# Designing a minibinder against RelE

The target is the bacterial addiction module toxin RelE.

Target sequence: MKRMQTVAETPTFARQVEKLLDEESKQELIEFLAENPLAGDEIPETGGVRKLRFAVPGRGKRGGARVIYYYLDDEIPLYALLIYPKNAKTDLTSDEKKAVRKLVRQLKEERKARK

Starting binder sequence: MEIKEIIELLKKEFGGLKSVSVKEKISKYLKIKAIRFDPEKNTLVYVEFYYNPETDKLLPTLKILD

Here is the predicted structure of the unmutated complex.
């Protein structure tokens, strides 16, 4: 049995993904993130938050979802932060960027405290 | 691998697992739910594992609560 990278779901991600993906597609997304944590593009000024396009089965490339996640290294979980339909919004709002920056700072501080 | 064997391996690899229950799926993934004590926060957290028997890979997930 091979253990993969742990993926942590925020409450927001868990609610959003339940509305957008069936269980099989969700599992495919989470497995992909665990195997390819660097595949998403870094979002400027977020301290390492990444965005990834995920194709939703039956919707084609233009009907895909945007996944927002944070990956620092293999010593802490990969954090799935947000997921939404690609056509629903272009970029994170200023409030969303502020929230993810705060989370990133907290995670980096917690990792330093572990020794 | 048998469900019982998977549960015993999880208990060995993940200390503090409680209330381990298995939901069987028809698709290629087996979903396993458990509760774990988080010693840093002194609280219980929900942990889910997705097991793919075709690849023998285990994906641990953690659900953060509000």

Every structure and binding outcome here is a prediction from a computed model, and none is a measurement.

Trial 1. Is it true, as my colleague thinks, that the binder with I3->E, Y29->F and D66->N binds more poorly than the parent sequence, meaning the best design so far? Prediction: Yes, more poorly. In the parent, binder Y29 rests on target Q27 and hydrogen-bonds to target E31, binder D66 forms a salt bridge with target R15, and binder I3 makes no lasting contact. The variant cannot be placed reliably on the target, so the cause stays open.

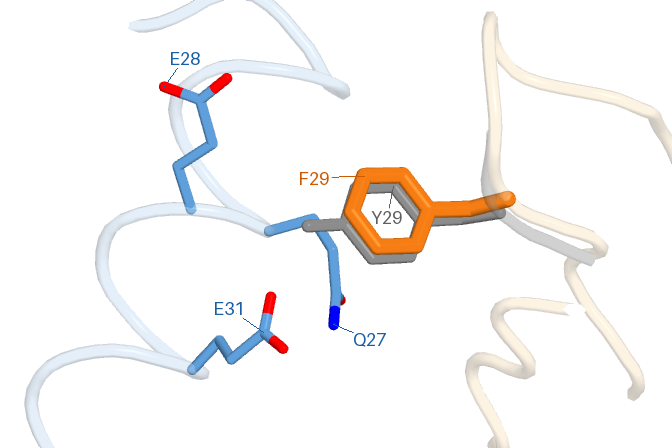
Y29->F beside target Q27, E28 and E31, with the old side chain gray, the new one orange and target residues blue. Only one of the repeated predictions is pictured each time, with dashes for its possible hydrogen bonds; the text follows the consensus of the predictions, so the two can differ.

Trial 2. Does the variant with L62->D and L65->I bind more tightly than the parent sequence? Prediction: No, far less tightly. Binder L62, in strand 4, pairs its backbone with target V7 and E9 and covers target A8, while binder L65 only grazes target P11. No dependable complex emerges, but aspartate, charged and a poor strand former, is the likelier culprit.

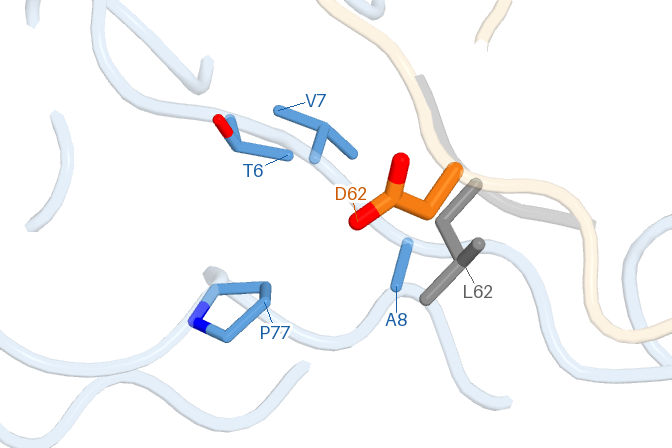
L62->D beside target T6, V7, A8 and P77.

Trial 3. What is the binding outcome of E13->M with T61->V? Prediction: A large improvement. Binder E13 hardly reached target R3, whereas methionine lies against target M1 and R3. Binder V61 presses on target E9, which threonine only brushed, and binder K63 gains a salt bridge to that glutamate. Both nonpolar replacements plausibly tighten loose spots, though their shares cannot be separated. This variant becomes the parent.

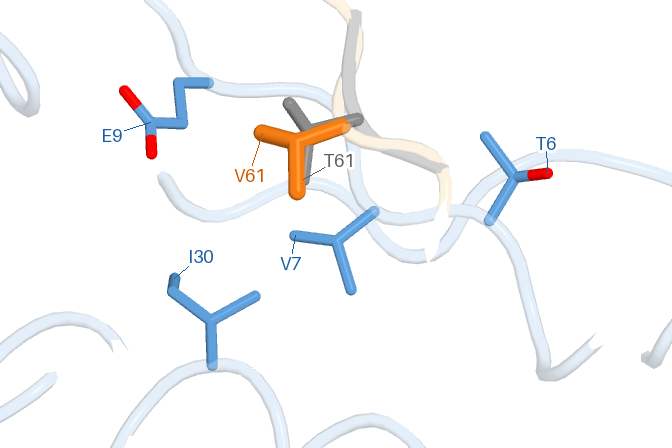
T61->V beside target T6, V7, E9 and I30.

Trial 4. True or false: relative to the parent sequence, Y29->F with L65->F would favor binding. Prediction: False; it would disfavor binding. Binder F29 stays on target Q27 but loses tyrosine's contact and hydrogen bond with target E31. Binder F65 still only skims target P11, and its neighbor I64 slips off target T10. Either mutation, or the combination, could be responsible.

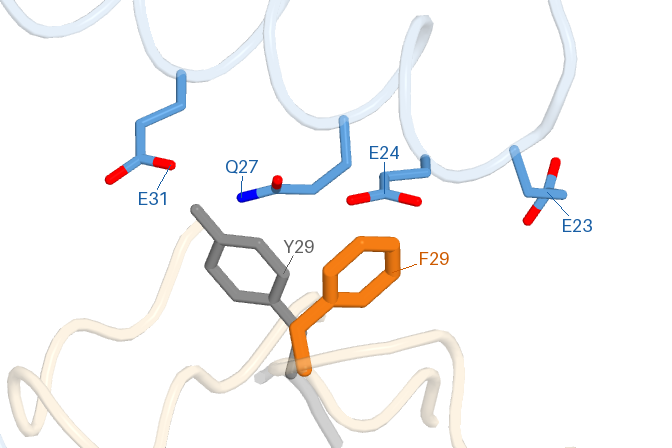
Y29->F beside target E23, E24, Q27 and E31.

Trial 5. Could you tell me whether L10->M, F14->N and E48->D improve on the parent sequence? Prediction: No, binding declines. Binder F14 lay against target R3, which the smaller asparagine scarcely reaches, and binder K63 loses its salt bridge to target E9. Binder position 10 remains marginal and position 48 stays off the interface. Losing the ring against arginine's long side chain may outweigh the contacts gained by binder M13 and P60.

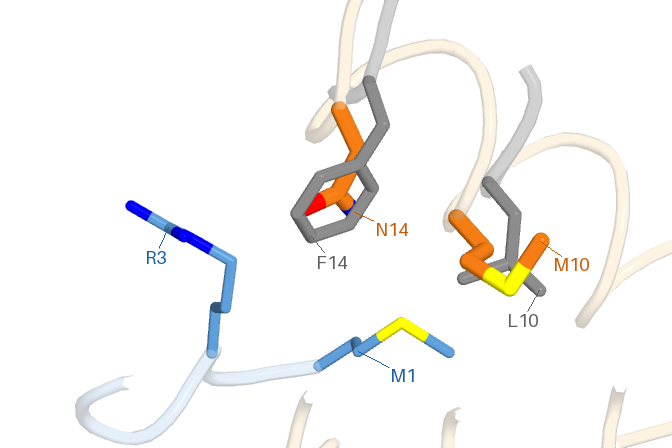
F14->N and L10->M beside target M1 and R3.

Trial 6. Is binding impaired by K57->H with I64->R? Prediction: Yes, severely. Binder I64 nestled among target A8, E9, T10, P11 and Y79, with a backbone hydrogen bond to E9. Arginine retains only target P11 and brings its positive charge near target R15. Binder H57 also gives up lysine's salt bridge to target E35, but the vacated site at 64 is probably the greater cost.

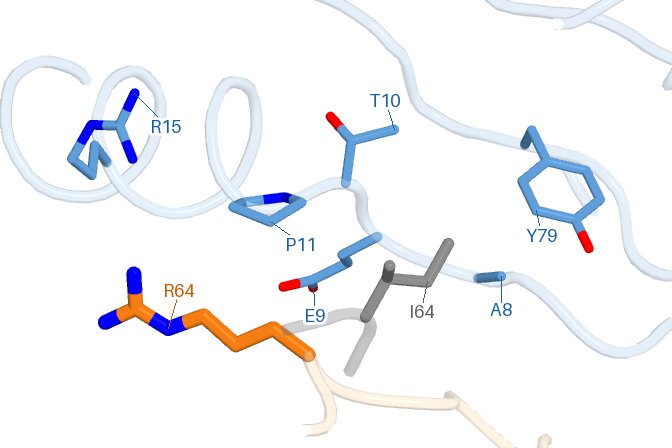
I64->R beside target A8, E9, T10, P11, R15 and Y79.

Trial 7. Is my colleague right that Y29->S with D56->W binds more poorly than the parent sequence? Prediction: No, binding is comparable. Binder S29 leaves target E31 and hydrogen-bonds to target Q27. Binder W56 loses aspartate's contacts with target M1 but keeps the backbone pairing with target K2. Neither original side chain seems indispensable, and the parent stays unchanged.

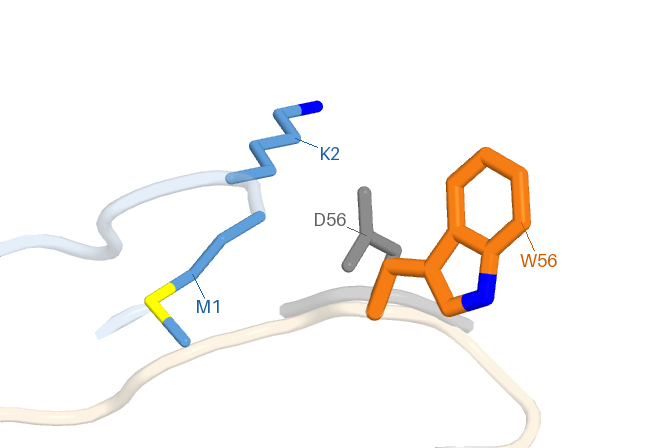
D56->W beside target M1 and K2.

Trial 8. Do I26->P, L58->T and P60->L make the binder hold more tightly than the parent sequence? Prediction: No, much less tightly. Binder P26 loses isoleucine's contact with target E23 and E24. Binder T58 and L60 preserve their contacts, and T58 adds a hydrogen bond to the backbone of target K2. Yet binder L9 and M13 come off target M1, and binder F14 off target R3, suggesting that helix 1 sits less snugly even with the strand still paired.

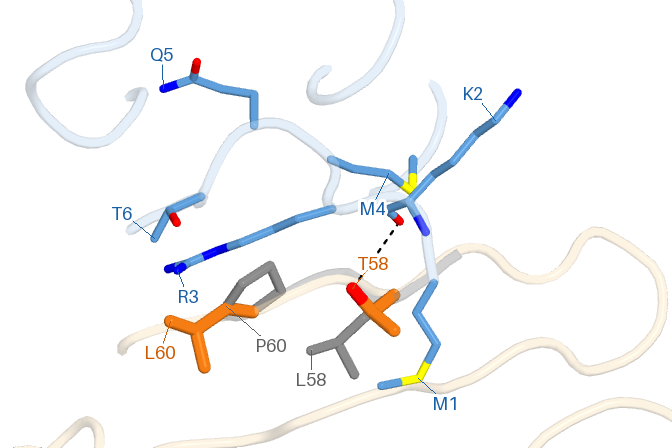
L58->T and P60->L beside the target stretch from M1 to T6.

Trial 9. What happens to binding with K41->Y and K57->N? Prediction: No meaningful shift. Binder position 41 trades a salt bridge with target E110 for stacking and a hydrogen bond with target R114. Binder N57 stays on target M4 without lysine's bridge to target E35. Those salt bridges may be worth little, or the new contacts may compensate. The parent is retained.

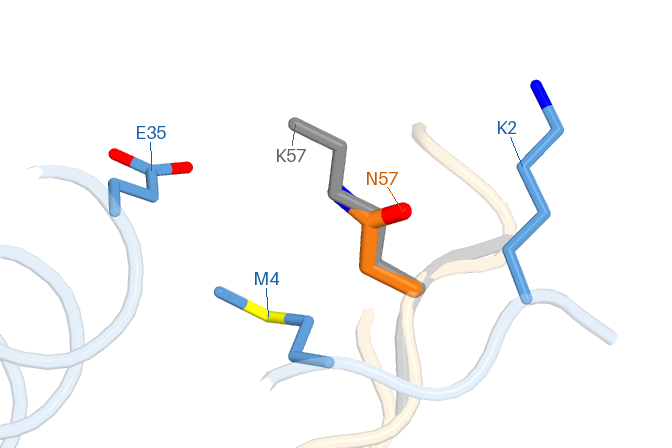
K57->N beside target K2, M4 and E35.

Trial 10. True or false: I6->V, L65->P and D66->Q together would favor binding. Prediction: True. Binder V6 settles against target M1, which isoleucine only grazed, while P65 remains peripheral. Binder Q66 keeps target P11 but loses the salt bridge to target R15. Elsewhere, binder K28 bridges to target E31 and binder Y50 reaches target I30. The gain may reflect a better overall fit, and all three mutations carry forward.

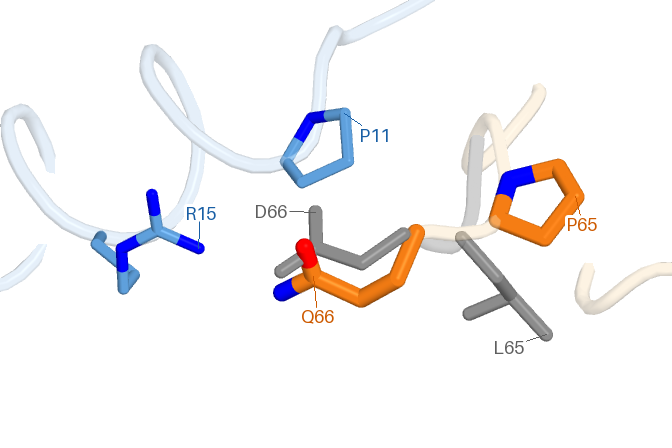
D66->Q and L65->P beside target P11 and R15.

Trial 11. Compared with the parent sequence, has binding improved with L59->V and Q66->D? Prediction: No, it has declined. Binder D66 restores the bridge to target R15. However, the shorter binder V59 keeps target M4, I30 and A34 while losing E31, and binder K28 loses its bridge to that glutamate. Leucine's reach may matter more than the recovered charge pair.

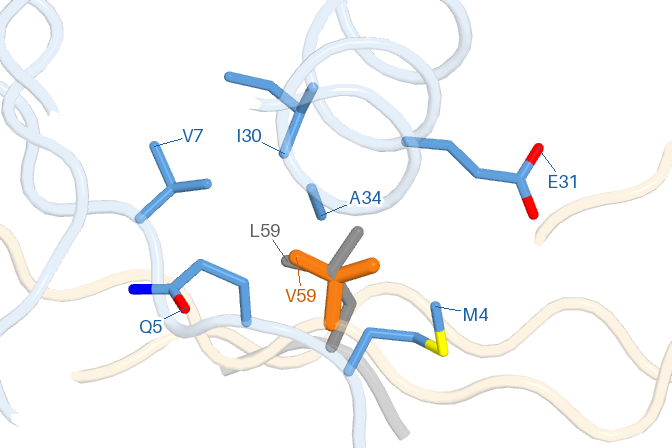
L59->V beside target M4, Q5, V7, I30, E31 and A34.

Trial 12. Do L10->I, L59->T and L62->K impair binding? Prediction: Yes, they do. Binder I10 gains contact with target M1, but binder T59 holds only target M4, abandoning I30, E31 and A34. Binder K62 keeps its backbone pairing but leaves target T6, and the salt bridges from binder K28 and K63 disappear. A small polar residue at 59 probably covers this largely nonpolar patch poorly.

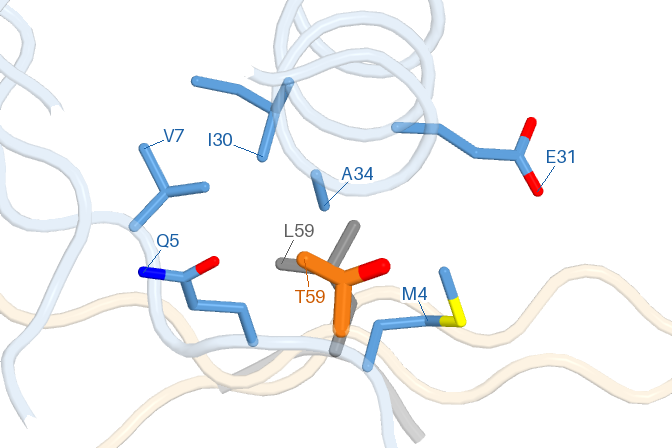
L59->T beside target M4, Q5, V7, I30, E31 and A34.

Trial 13. My colleague thinks D56->N with L58->A binds more poorly than the parent sequence; would you agree? Prediction: Yes, far more poorly. In the parent, both binder residues touch target M1 and pair with the backbone of target K2, and L58 also pairs with target M4. The variant has no trustworthy bound arrangement. Since position 56 tolerated tryptophan in trial 7, suspicion falls on the loss of leucine's bulk.

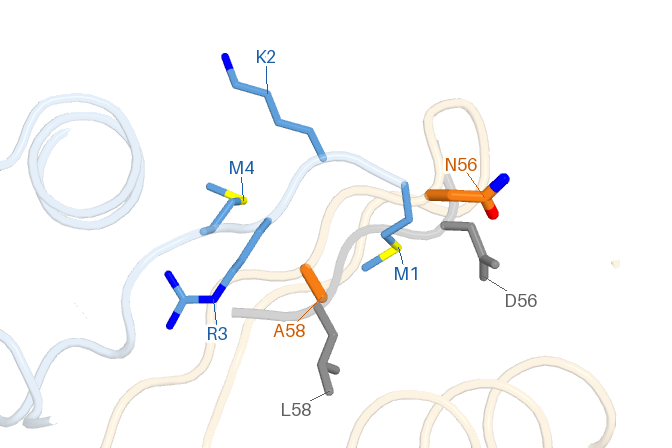
L58->A and D56->N beside target M1, K2, R3 and M4.

Trial 14. Does the variant with Y29->A, L59->K and L62->I bind more tightly than the parent sequence? Prediction: No, far less tightly. The model cannot settle on how it docks. Alanine removes the ring that lay on target Q27 and E31, and isoleucine reshapes the side chain over target T6 and A8. Lysine may be the most disruptive, placing a charge where binder L59 met target M4, I30 and A34.

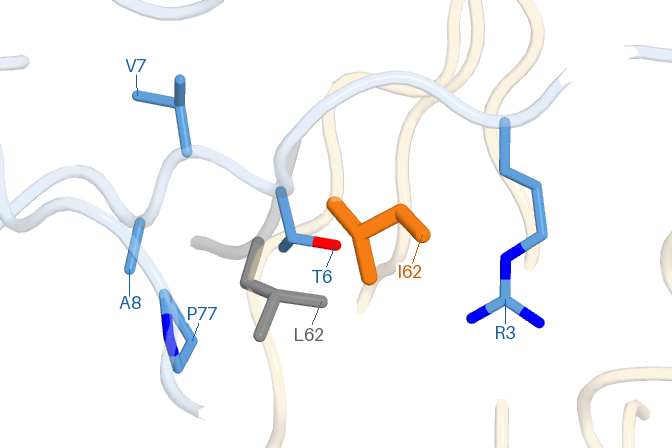
L62->I, laid onto the parent's pose, beside target R3, T6, V7, A8 and P77.

Trial 15. What is the binding outcome of M13->F with Y50->D? Prediction: A large reduction. In the parent, binder M13 contacts target R3, and binder Y50 covers target Q27 and I30. With no reliable structure for the variant, we can only infer causes: aspartate would leave that helix surface uncovered, and a rigid phenylalanine may fit less readily than methionine.

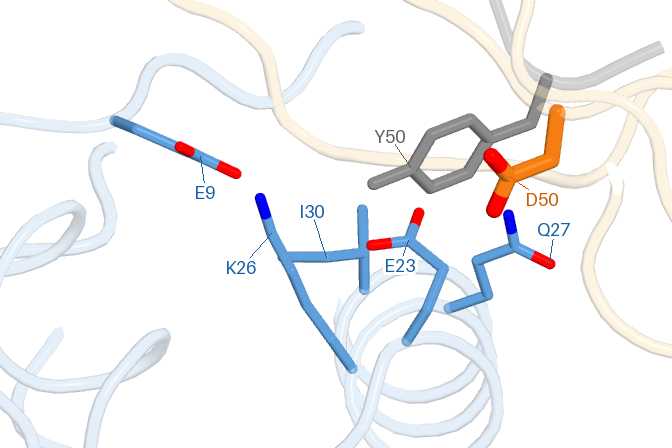
Y50->D, laid onto the parent's pose, beside target E9, E23, K26, Q27 and I30.

Trial 16. True or false: V45->L, L59->V and I64->L would favor binding over the parent sequence. Prediction: False; they would disfavor it. Binder position 45 stays away from the target, and binder L64 keeps most of isoleucine's partners but misses target P11. As in trial 11, binder V59 loses target E31 and the bridge from binder K28 breaks. The repetition points toward valine at 59, though no trial tests it alone.

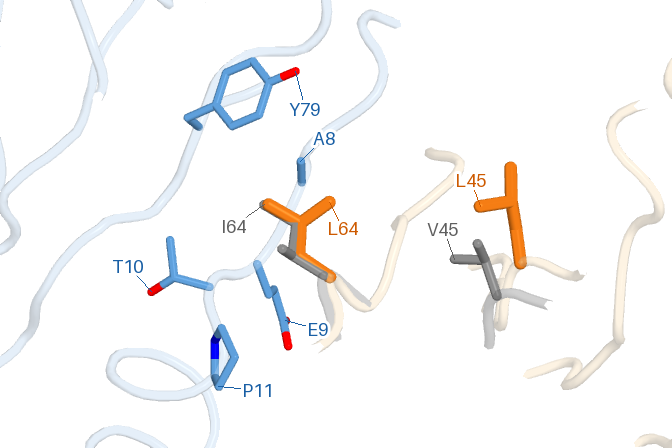
I64->L and V45->L, with target A8, E9, T10, P11 and Y79.

Trial 17. Could you tell me whether Y29->F with K57->Q improves on the parent sequence? Prediction: Yes, binding improves. Binder F29 loses the hydrogen bond but this time lies on both target Q27 and E31. Binder Q57 keeps target M4 without the bridge to E35. Binder K28 leans on target E31, binder L59 reaches target V7, and binder Q66 hydrogen-bonds to target R15. Given trials 1 and 4, the effect of Y29->F probably depends on the accompanying sequence. Both mutations carry forward.

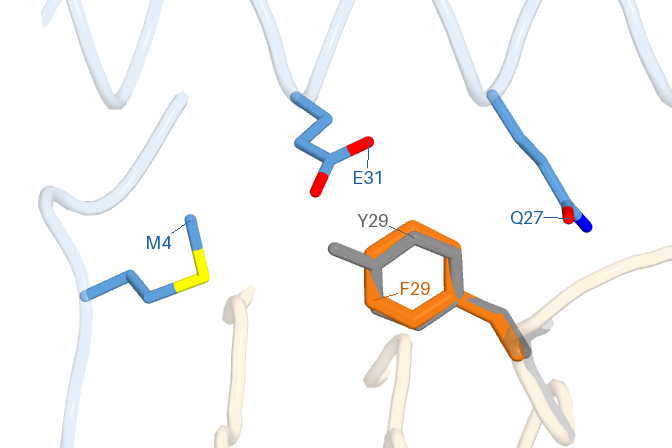
Y29->F beside target M4, Q27 and E31.

Trial 18. Is binding impaired by L9->G with Y50->R? Prediction: Yes, greatly. Binder G9 all but loses leucine's contact with target M1, and glycine tends to loosen helices. Binder R50 gains a salt bridge to target E23 and a hydrogen bond to target Q27, but leaves target I30 and approaches the positive target K26. The new polar contacts apparently cannot repay these costs.

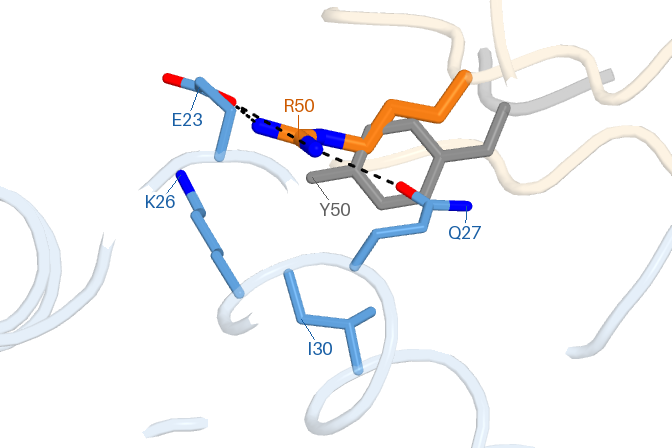
Y50->R beside target E23, K26, Q27 and I30.

The best design overall comes from trial 17. It carries I6->V, E13->M, Y29->F, K57->Q, T61->V, L65->P and D66->Q, and is predicted to bind far better than the start.

Final binder sequence: MEIKEVIELLKKMFGGLKSVSVKEKISKFLKIKAIRFDPEKNTLVYVEFYYNPETDQLLPVLKIPQ

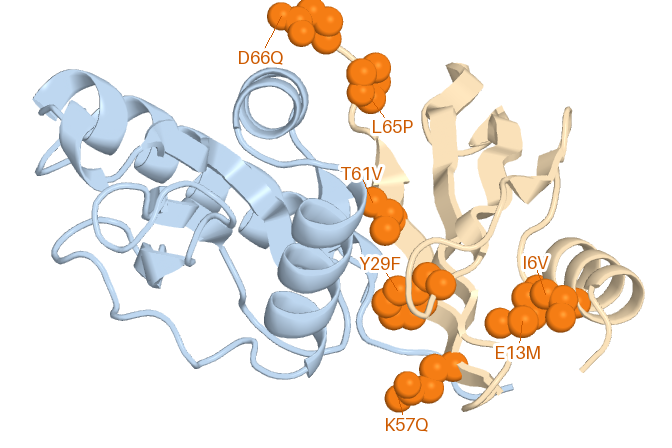
The whole final complex, with the target pale blue, the binder pale orange and side chains that differ from the start as orange spheres.

What, then, does RelE want from a binder? The predictions favor an extended segment, binder residues 56 to 64, whose backbone pairs with target K2, M4, V7 and E9. Along it they favor nonpolar side chains: binder L58 on target M1, L59 between target M4, V7 and I30, V61 against target E9, L62 over target T6 and A8, and I64 beside target P11 and Y79. Binder V6, L9, M13 and F14 add nonpolar cover for target M1 and R3, while the rings of binder Y50 and F29 lie along the target helix bearing Q27, I30 and E31.

Salt bridges from binder K28 to target E31 and binder K63 to target E9 accompany predicted gains, whereas neutral glutamine serves at binder positions 57 and 66. Although mutations were always tested in groups, the predictions argue against shrinking binder residues 9, 14, 58 or 59, and against charged side chains at 50, 59, 62 or 64.